User: The target is an SCP2 domain-containing protein from a Candidatus Lokiarchaeota archaeon, possibly just one domain of it.

Target sequence: MMIDSNRISVILQSLESTDEQFKASINKIMKIGLEIANNSEDFIDEMACYDDFICHVYVKDLDFNLWIHHEHKRLSFNTNYYEEHSNDIRIVHFILKKDILKKIIHRKMSASEAYMKGFIDIEGNIADAMMIKNMLQYFFKLLARVVLN

Starting antibody Fv, numbered sequentially along each chain: VH: DVQLQESGPSLVKPSQTLSLTCSVTGDSITNDDWSWIRKFPGNRLEYMGFVNSAGNALYNPSLKSRISITRDTSKNQYYLDLNSVTTEDTATYYCANDEGDYWGQGTLVTVSA VL: DIVLTQSPATLSVTPGNSVSLSCRASQSVKIFLHWYQQKSHESPRLLIKYAKIRASGIPSRFSGSGSGTDFTLSINSVETEDFGMYFCQQTVTYPATFGGGTKLEIK

Computed backbone of the complex, before any changes:
Amino acid sequence: MMIDSNRISVILQSLESTDEQFKASINKIMKIGLEIANNSEDFIDEMACYDDFICHVYVKDLDFNLWIHHEHKRLSFNTNYYEEHSNDIRIVHFILKKDILKKIIHRKMSASEAYMKGFIDIEGNIADAMMIKNMLQYFFKLLARVVLN
Amino acid sequence: DVQLQESGPSLVKPSQTLSLTCSVTGDSITNDDWSWIRKFPGNRLEYMGFVNSAGNALYNPSLKSRISITRDTSKNQYYLDLNSVTTEDTATYYCANDEGDYWGQGTLVTVSA
Amino acid sequence: DIVLTQSPATLSVTPGNSVSLSCRASQSVKIFLHWYQQKSHESPRLLIKYAKIRASGIPSRFSGSGSGTDFTLSINSVETEDFGMYFCQQTVTYPATFGGGTKLEIK
Repeated sequence: MMIDSNRISVILQSLESTDEQFKASINKIMKIGLEIANNSEDFIDEMACYDDFICHVYVKDLDFNLWIHHEHKRLSFNTNYYEEHSNDIRIVHFILKKDILKKIIHRKMSASEAYMKGFIDIEGNIADAMMIKNMLQYFFKLLARVVLN
Repeated sequence: DVQLQESGPSLVKPSQTLSLTCSVTGDSITNDDWSWIRKFPGNRLEYMGFVNSAGNALYNPSLKSRISITRDTSKNQYYLDLNSVTTEDTATYYCANDEGDYWGQGTLVTVSA
Repeated sequence: DIVLTQSPATLSVTPGNSVSLSCRASQSVKIFLHWYQQKSHESPRLLIKYAKIRASGIPSRFSGSGSGTDFTLSINSVETEDFGMYFCQQTVTYPATFGGGTKLEIK
């Protein structure tokens, strides 16, 4: 097996490996991606159009949590098992399996398509979920433009 | 507040194994990727490799047959083993997180008979 | 391996003046180019990541520009604590590699 020396390709390939490598790859993708996005003028201007929120991605077959926070035009994340939050916070939970998340990351299936097919359960306000989906689409477009070109 | 500290011998004989420890405080080593970098006399820096948050390592091909990077999550430490050293391995060795935000102070290792 | 060539090797400057340091890559590194400062007897300090992003706690007089193969670190109004070595690093391919460095010294 030839080892790809491209760092982003190595990270994306490890999504296909063990569950622990999948979690490590998600962590690394988020660290790199949020660093770039939080310092892109286009992204910051777009985020000014959005209220603060928490997006929780739960990969149920791995019992793996990804908490994405938007606060004052900045994104942050963590992978803690649990978070406490007040009832006033906009929070939406997206619940799916590992294979579905892999397909979305590889752009083999859209998040909207996965929801329509019943592969994603959503807990929280549906309008907030649509807002978060639009923000995430913008985030991934930015990353594709900057990282892949 | 993350801090890194290298420890290990300052003098190693040729053909022996150079073994260093990086002790990490202020965060769990399972939350990041952790690297070893060395600086040769003459200010040349060389990236040696890293161990990722899941415990897998990737090495500079120039060192692959000689290098091992491992960790102990219970001690919050990660390690460098460099086998079969020569005088050309004399350098200041640094541990760092792979993104480069945090570095140890560095430890000079001299390889001499 | 990707070779990074830094110029000039040494740069003498009077405090208060501005300088630019060059880093050129042997092939495209896209935006995966980072800048470090290393003063005598200290560890490297990350200044700029991903070509243009100042690391936490880095003064605004430091800025980075460029993409692909040609990169510049600019220091506006050099201060006495800025003297030392500056290295660029690419992380687009393994192994990550460093430039040979530029020494910034008092004129």

All structures and effects on binding here are a model's predictions, presumably reasonable guesses but not measurements.

What does heavy D33R + D98Y do?

Reply: This variant is expected to be a much weaker binder than the starting design. Heavy D33, in CDR-H1, forms a salt bridge with target K28, and heavy D98, in CDR-H3, pairs with target R7 and K28. The variant has no reliable pose. Removing both acids and putting an arginine beside this positive patch probably spoils the charge match.

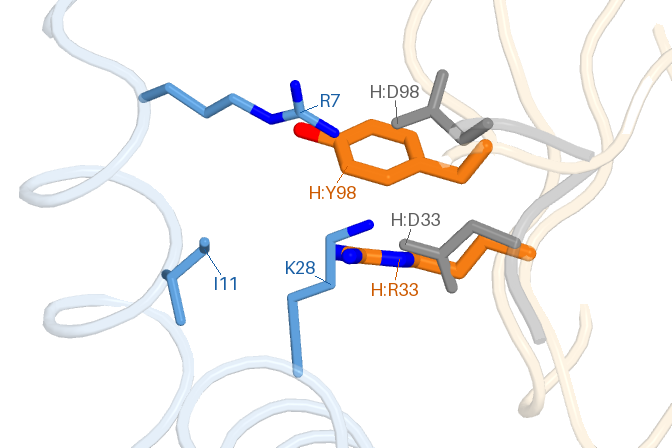
Heavy D33R + D98Y laid onto the earlier pose near target R7, I11 and K28, with old side chains gray, new ones orange and target residues blue. Dashes in these pictures mark polar contacts in a single prediction; the text counts only contacts that most of the models share.

User: What about light F32L + I53F?

Reply: It ranks far worse. Light F32 in CDR-L1 rests against target I8, while light I53 in CDR-L2 lies against target E35 and N39. With the edits, the model cannot settle on a placement. Leucine may cover I8 less well, or phenylalanine may crowd the helix, but the effects cannot be separated.

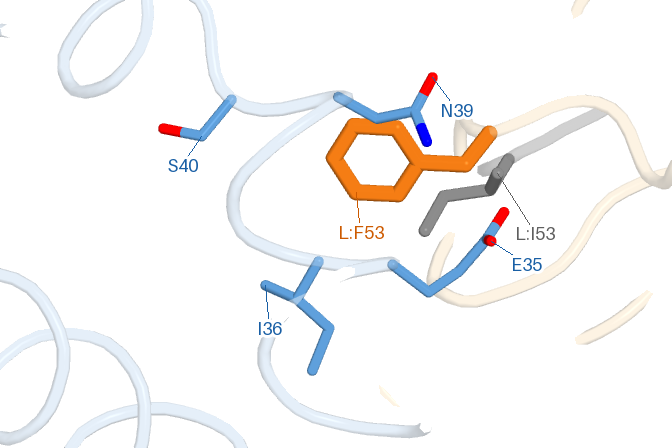
Light I53F with target E35, I36, N39 and S40.

User: And light Y50R + I53V?

Reply: The pair badly underperforms in silico. The ring of light Y50 normally covers target I32, E35 and I36, a largely nonpolar stretch of helix. Arginine would bring charge to those isoleucines, and valine would shorten the neighboring side chain. Either could explain why the docking becomes uncertain.

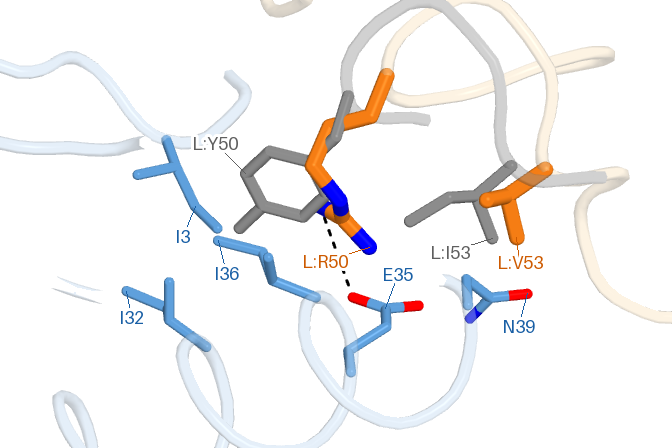
Light Y50R + I53V near target I32, E35, I36 and N39.

User: How does heavy D98Y + light T93L fare?

Reply: These edits are expected to hurt greatly. Tyrosine cannot make the salt bridges of heavy D98, and leucine puts a greasy group where light T93, in CDR-L3, touches the polar target S5. No dependable pose emerges. D98Y now features in two steep drops, which casts suspicion on it without isolating it.

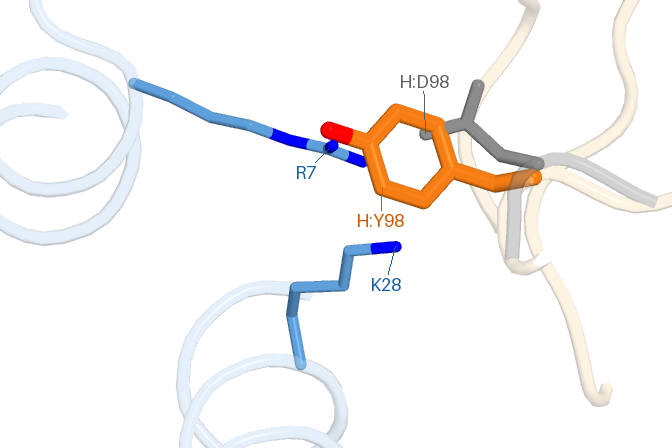
Heavy D98Y laid onto the earlier pose beside target R7 and K28.

User: What happens with light I31T + Y50W?

Reply: A much weaker binder is expected. Light I31 contacts target I36 and V146, and light Y50 shares the I36 surface. Threonine offers less hydrophobic contact, while tryptophan may be too broad for the space. The predicted complex is too uncertain to show which matters.

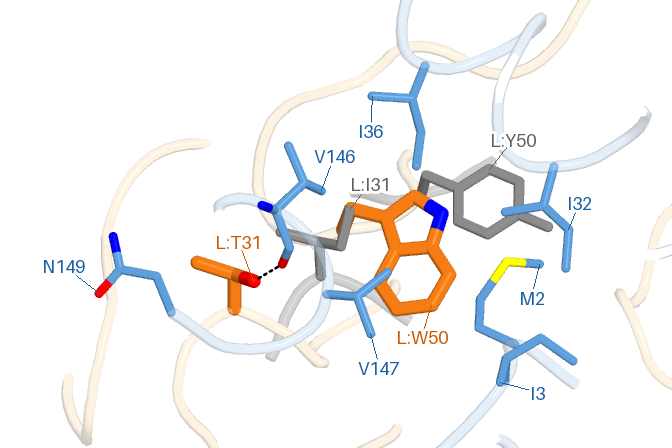
Light I31T + Y50W near target I32, I36 and V146.

User: What comes of light F32E + Y94W?

Reply: It ranks far below the starting design, with no trustworthy pose. Glutamate replaces the ring against target I8 with a charge, plausibly a costly exchange. Light Y94 leans on target R7 and makes a backbone hydrogen bond with target S5. Tryptophan could keep that bond in principle, but its bulk might shift the loop.

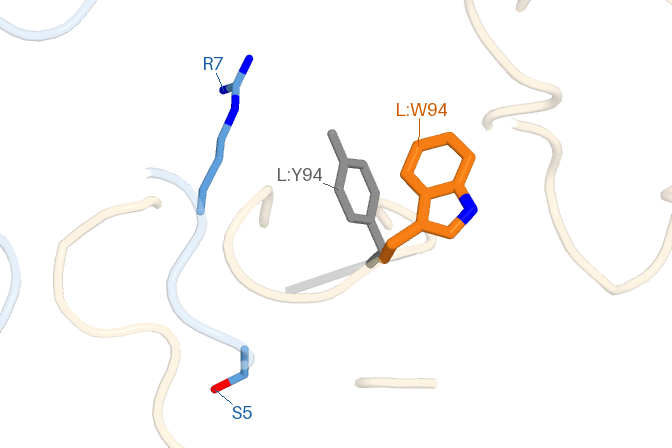
Light Y94W beside target S5 and R7.

User: And heavy N52G + light T93D?

Reply: This variant underperforms in silico by a wide margin. Heavy N52, in CDR-H2, hydrogen-bonds to target Q21, and glycine removes that side chain while loosening the backbone. Light T93D adds a charge next to target S5. Without a credible pose, neither edit can be singled out.

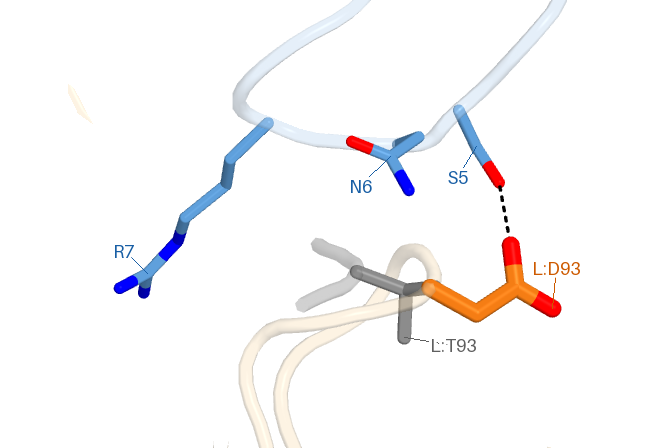
Light T93D with target S5, N6 and R7.

User: What does heavy N52S do alone?

Reply: It is expected to hurt severely. Serine is polar too, but probably too short to reproduce the asparagine's bond to target Q21, and the model no longer places the antibody with confidence. This suggests that losing heavy N52 could also account for the previous result.

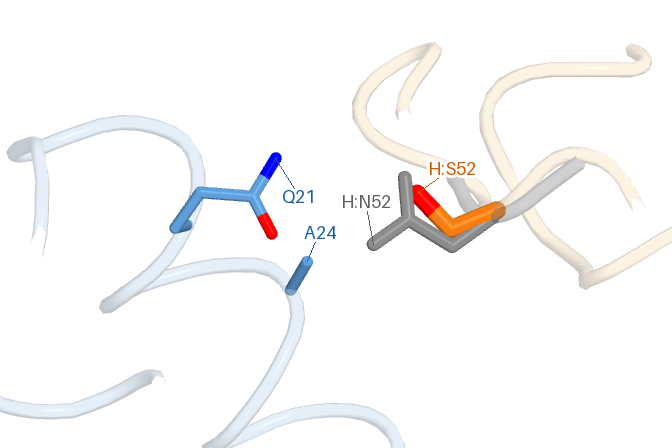
Heavy N52S laid onto the earlier pose near target Q21 and A24.

User: How about light K30N + K52W?

Reply: This is expected to be a stronger binder and becomes the best design so far. Light K30, in CDR-L1, simply lies against target N149, whereas asparagine hydrogen-bonds to the backbone of target V146, V147 and N149 and touches V147. Light K52, in CDR-L2, has no consistent contact, whereas tryptophan rests on target N39 and bonds to its backbone. Both new side chains can engage exposed backbone groups, so either may be responsible.

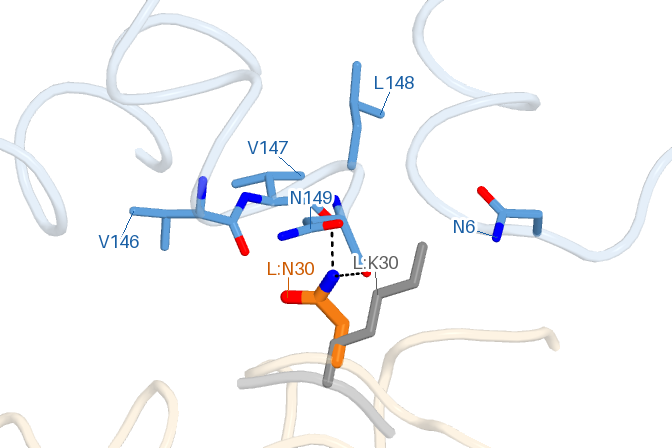
Light K30N near target V146, V147, L148 and N149.

User: With those carried forward, what does light K49N do?

Reply: It ranks far worse than the best design so far. Light K49 is a framework residue, yet it lies against target E35 and forms a salt bridge with it. Asparagine is shorter and neutral, and the pose becomes unreliable, suggesting that this charge pair helps anchor the light chain.

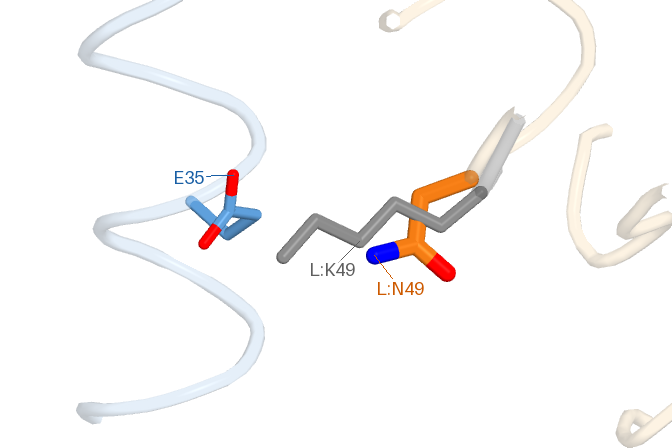
Light K49N laid onto the earlier pose beside target E35.

User: And light I53L?

Reply: It sharply underperforms in silico, leaving no well-defined complex. Leucine matches isoleucine in size and hydrophobicity but branches farther from the backbone, so the fit against target E35 and N39 may depend on exact shape. That would also fit the earlier results with phenylalanine and valine, though those came with other edits.

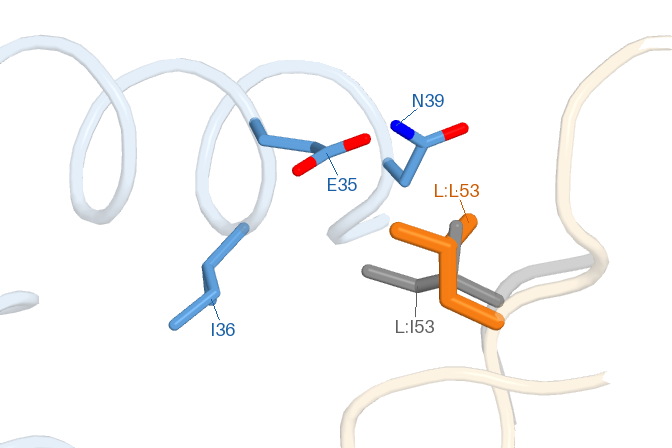
Light I53L with target E35, I36 and N39.

User: What about heavy D33E + light N30Q?

Reply: The ranking is about the same, so neither edit is kept. Heavy E33 preserves the salt bridge to target K28 and also packs against it. Light Q30 retains the contact and backbone bond with target V147 but loses the bonds to V146 and N149. Elsewhere, heavy A54 gains contact with target Q21. Each edit lengthens a side chain while keeping its chemistry, which may be why the pair is tolerated.

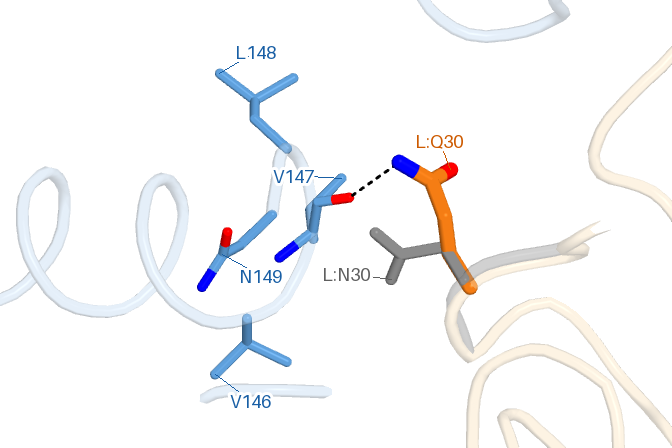
Light N30Q near target V146, V147, L148 and N149.

User: What does light V92S do?

Reply: It is expected to help, and this variant is now the best design so far. Valine and serine make the same backbone-to-backbone hydrogen bond from CDR-L3 to target R7, and the only gain is distant, between heavy A54 and target Q21. The contacts do not really explain the improvement, though a small polar residue may suit the edge of this polar target loop.

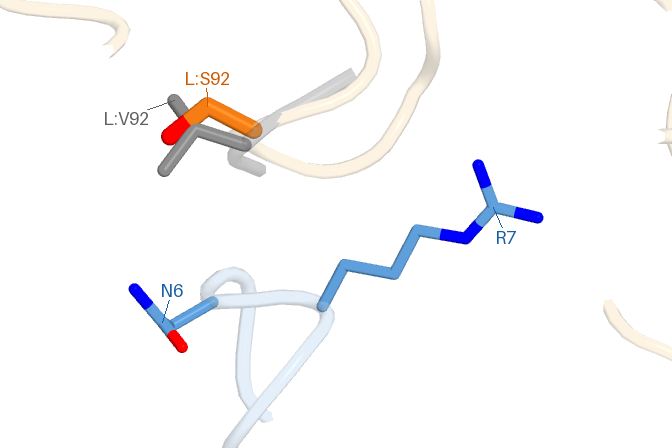
Light V92S beside target N6 and R7.

User: Building on that, how does heavy D98E + light T93D fare?

Reply: It outperforms the best design so far in silico and takes its place. In the preceding design, heavy D98 pairs only with target R7, while the longer glutamate reaches both R7 and K28. Light D93 keeps threonine's contact with target S5 and adds hydrogen bonds to S5 and N6. Light Y50 also gains contact with target I36, while light T91 loses its packing on target R7 and light Y94 its packing on target S5.

Either edit could supply the benefit. Still, T93D is evidently acceptable here, which again points to heavy N52G in their earlier pairing.

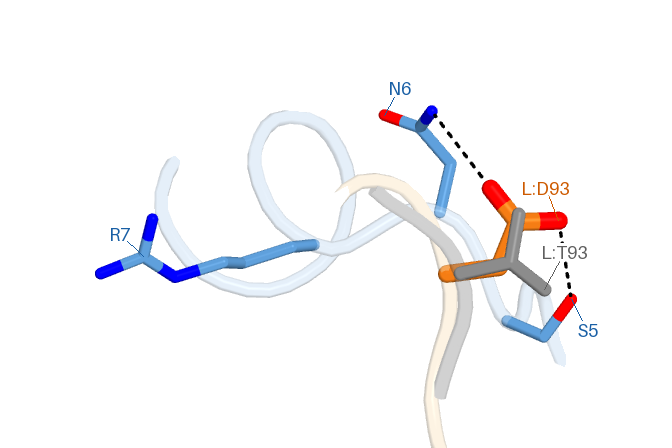
Light T93D with target S5, N6 and R7.

User: What happens with heavy A54V?

Reply: It is expected to make little difference and is not carried forward. Alanine, in CDR-H2, touches target E20 and Q21, while valine touches only E20. Light W52 gains a bond to the backbone of target N39, but heavy D32 loses its salt bridge with target K31. Extra hydrophobic bulk seems to offer little against these polar neighbors.

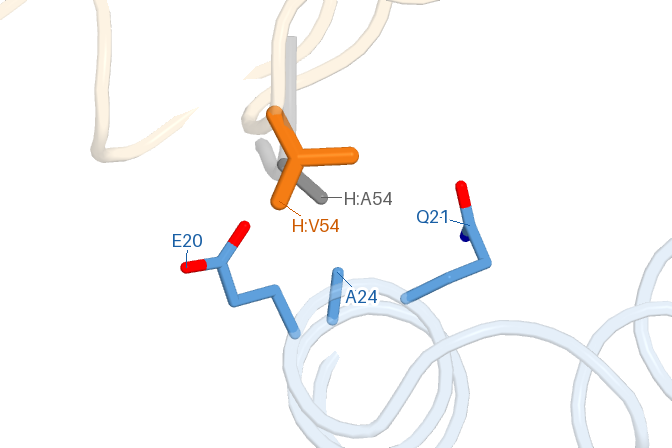
Heavy A54V near target E20, Q21 and A24.

User: And heavy A54V + light A96F?

Reply: This ranks about level with the best design so far, which stays unchanged. Heavy V54 again contacts only target E20. Light A96, in CDR-L3, has no lasting contact, whereas phenylalanine reaches target R7. Light W52 again gains its bond to target N39, but light Y50 loses contact with target I36. A ring can sit favorably against arginine, yet here it brings no apparent net gain.

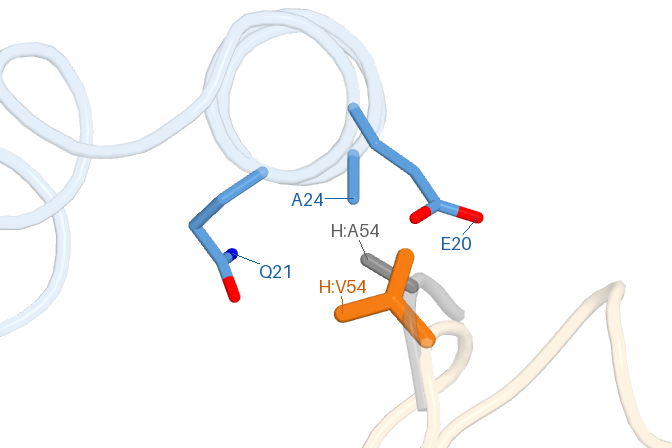
Heavy A54V with target E20, Q21 and A24.

User: Which design is best overall?

Reply: The one carrying heavy D98E and light K30N + K52W + V92S + T93D. It ranks far better than the start, and its interface is predicted with confidence.

Its sequence is: VH: DVQLQESGPSLVKPSQTLSLTCSVTGDSITNDDWSWIRKFPGNRLEYMGFVNSAGNALYNPSLKSRISITRDTSKNQYYLDLNSVTTEDTATYYCANEEGDYWGQGTLVTVSA VL: DIVLTQSPATLSVTPGNSVSLSCRASQSVNIFLHWYQQKSHESPRLLIKYAWIRASGIPSRFSGSGSGTDFTLSINSVETEDFGMYFCQQTSDYPATFGGGTKLEIK

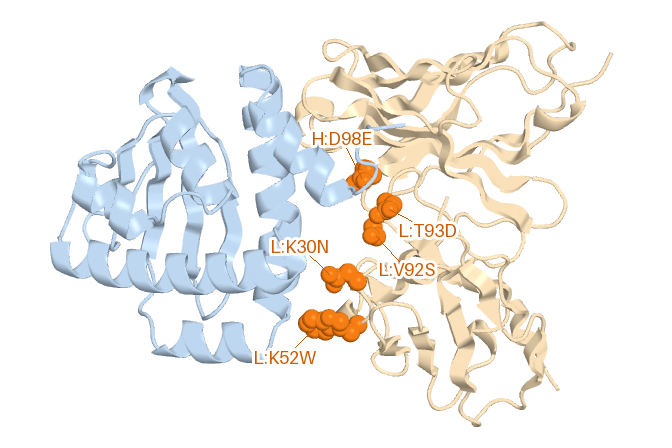
The whole final complex, with the target pale blue, the binder pale orange and side chains that differ from the start as orange spheres.

User: What does this target want from a binder?

Reply: The predictions favor matched charges: acids at heavy 32, 33, 98 and 99 facing target K31, K28 and R7, and light K49 facing target E35. They also favor asparagine at heavy 52, bonding to target Q21.

On the nonpolar surface, they favor keeping light I31, F32 and Y50 over target I8, I32 and I36, although these were only edited in pairs. Light 53 appears to need isoleucine's shape against target E35 and N39.

Along target S5, N6 and R7, the preferred arrangement is light S92 and D93, with light Y94 holding its backbone bond and covering R7. Light N30 and W52 are favored as a pair, though only W52 retains a clear contact in the final model, at target N39.

The predictions argue against stripping charge from the salt bridges, shortening heavy N52 or reshaping the hydrophobic contacts, even with a swap as mild as light I53L. Added bulk at heavy 54 and light 96 is tolerated but is not expected to help.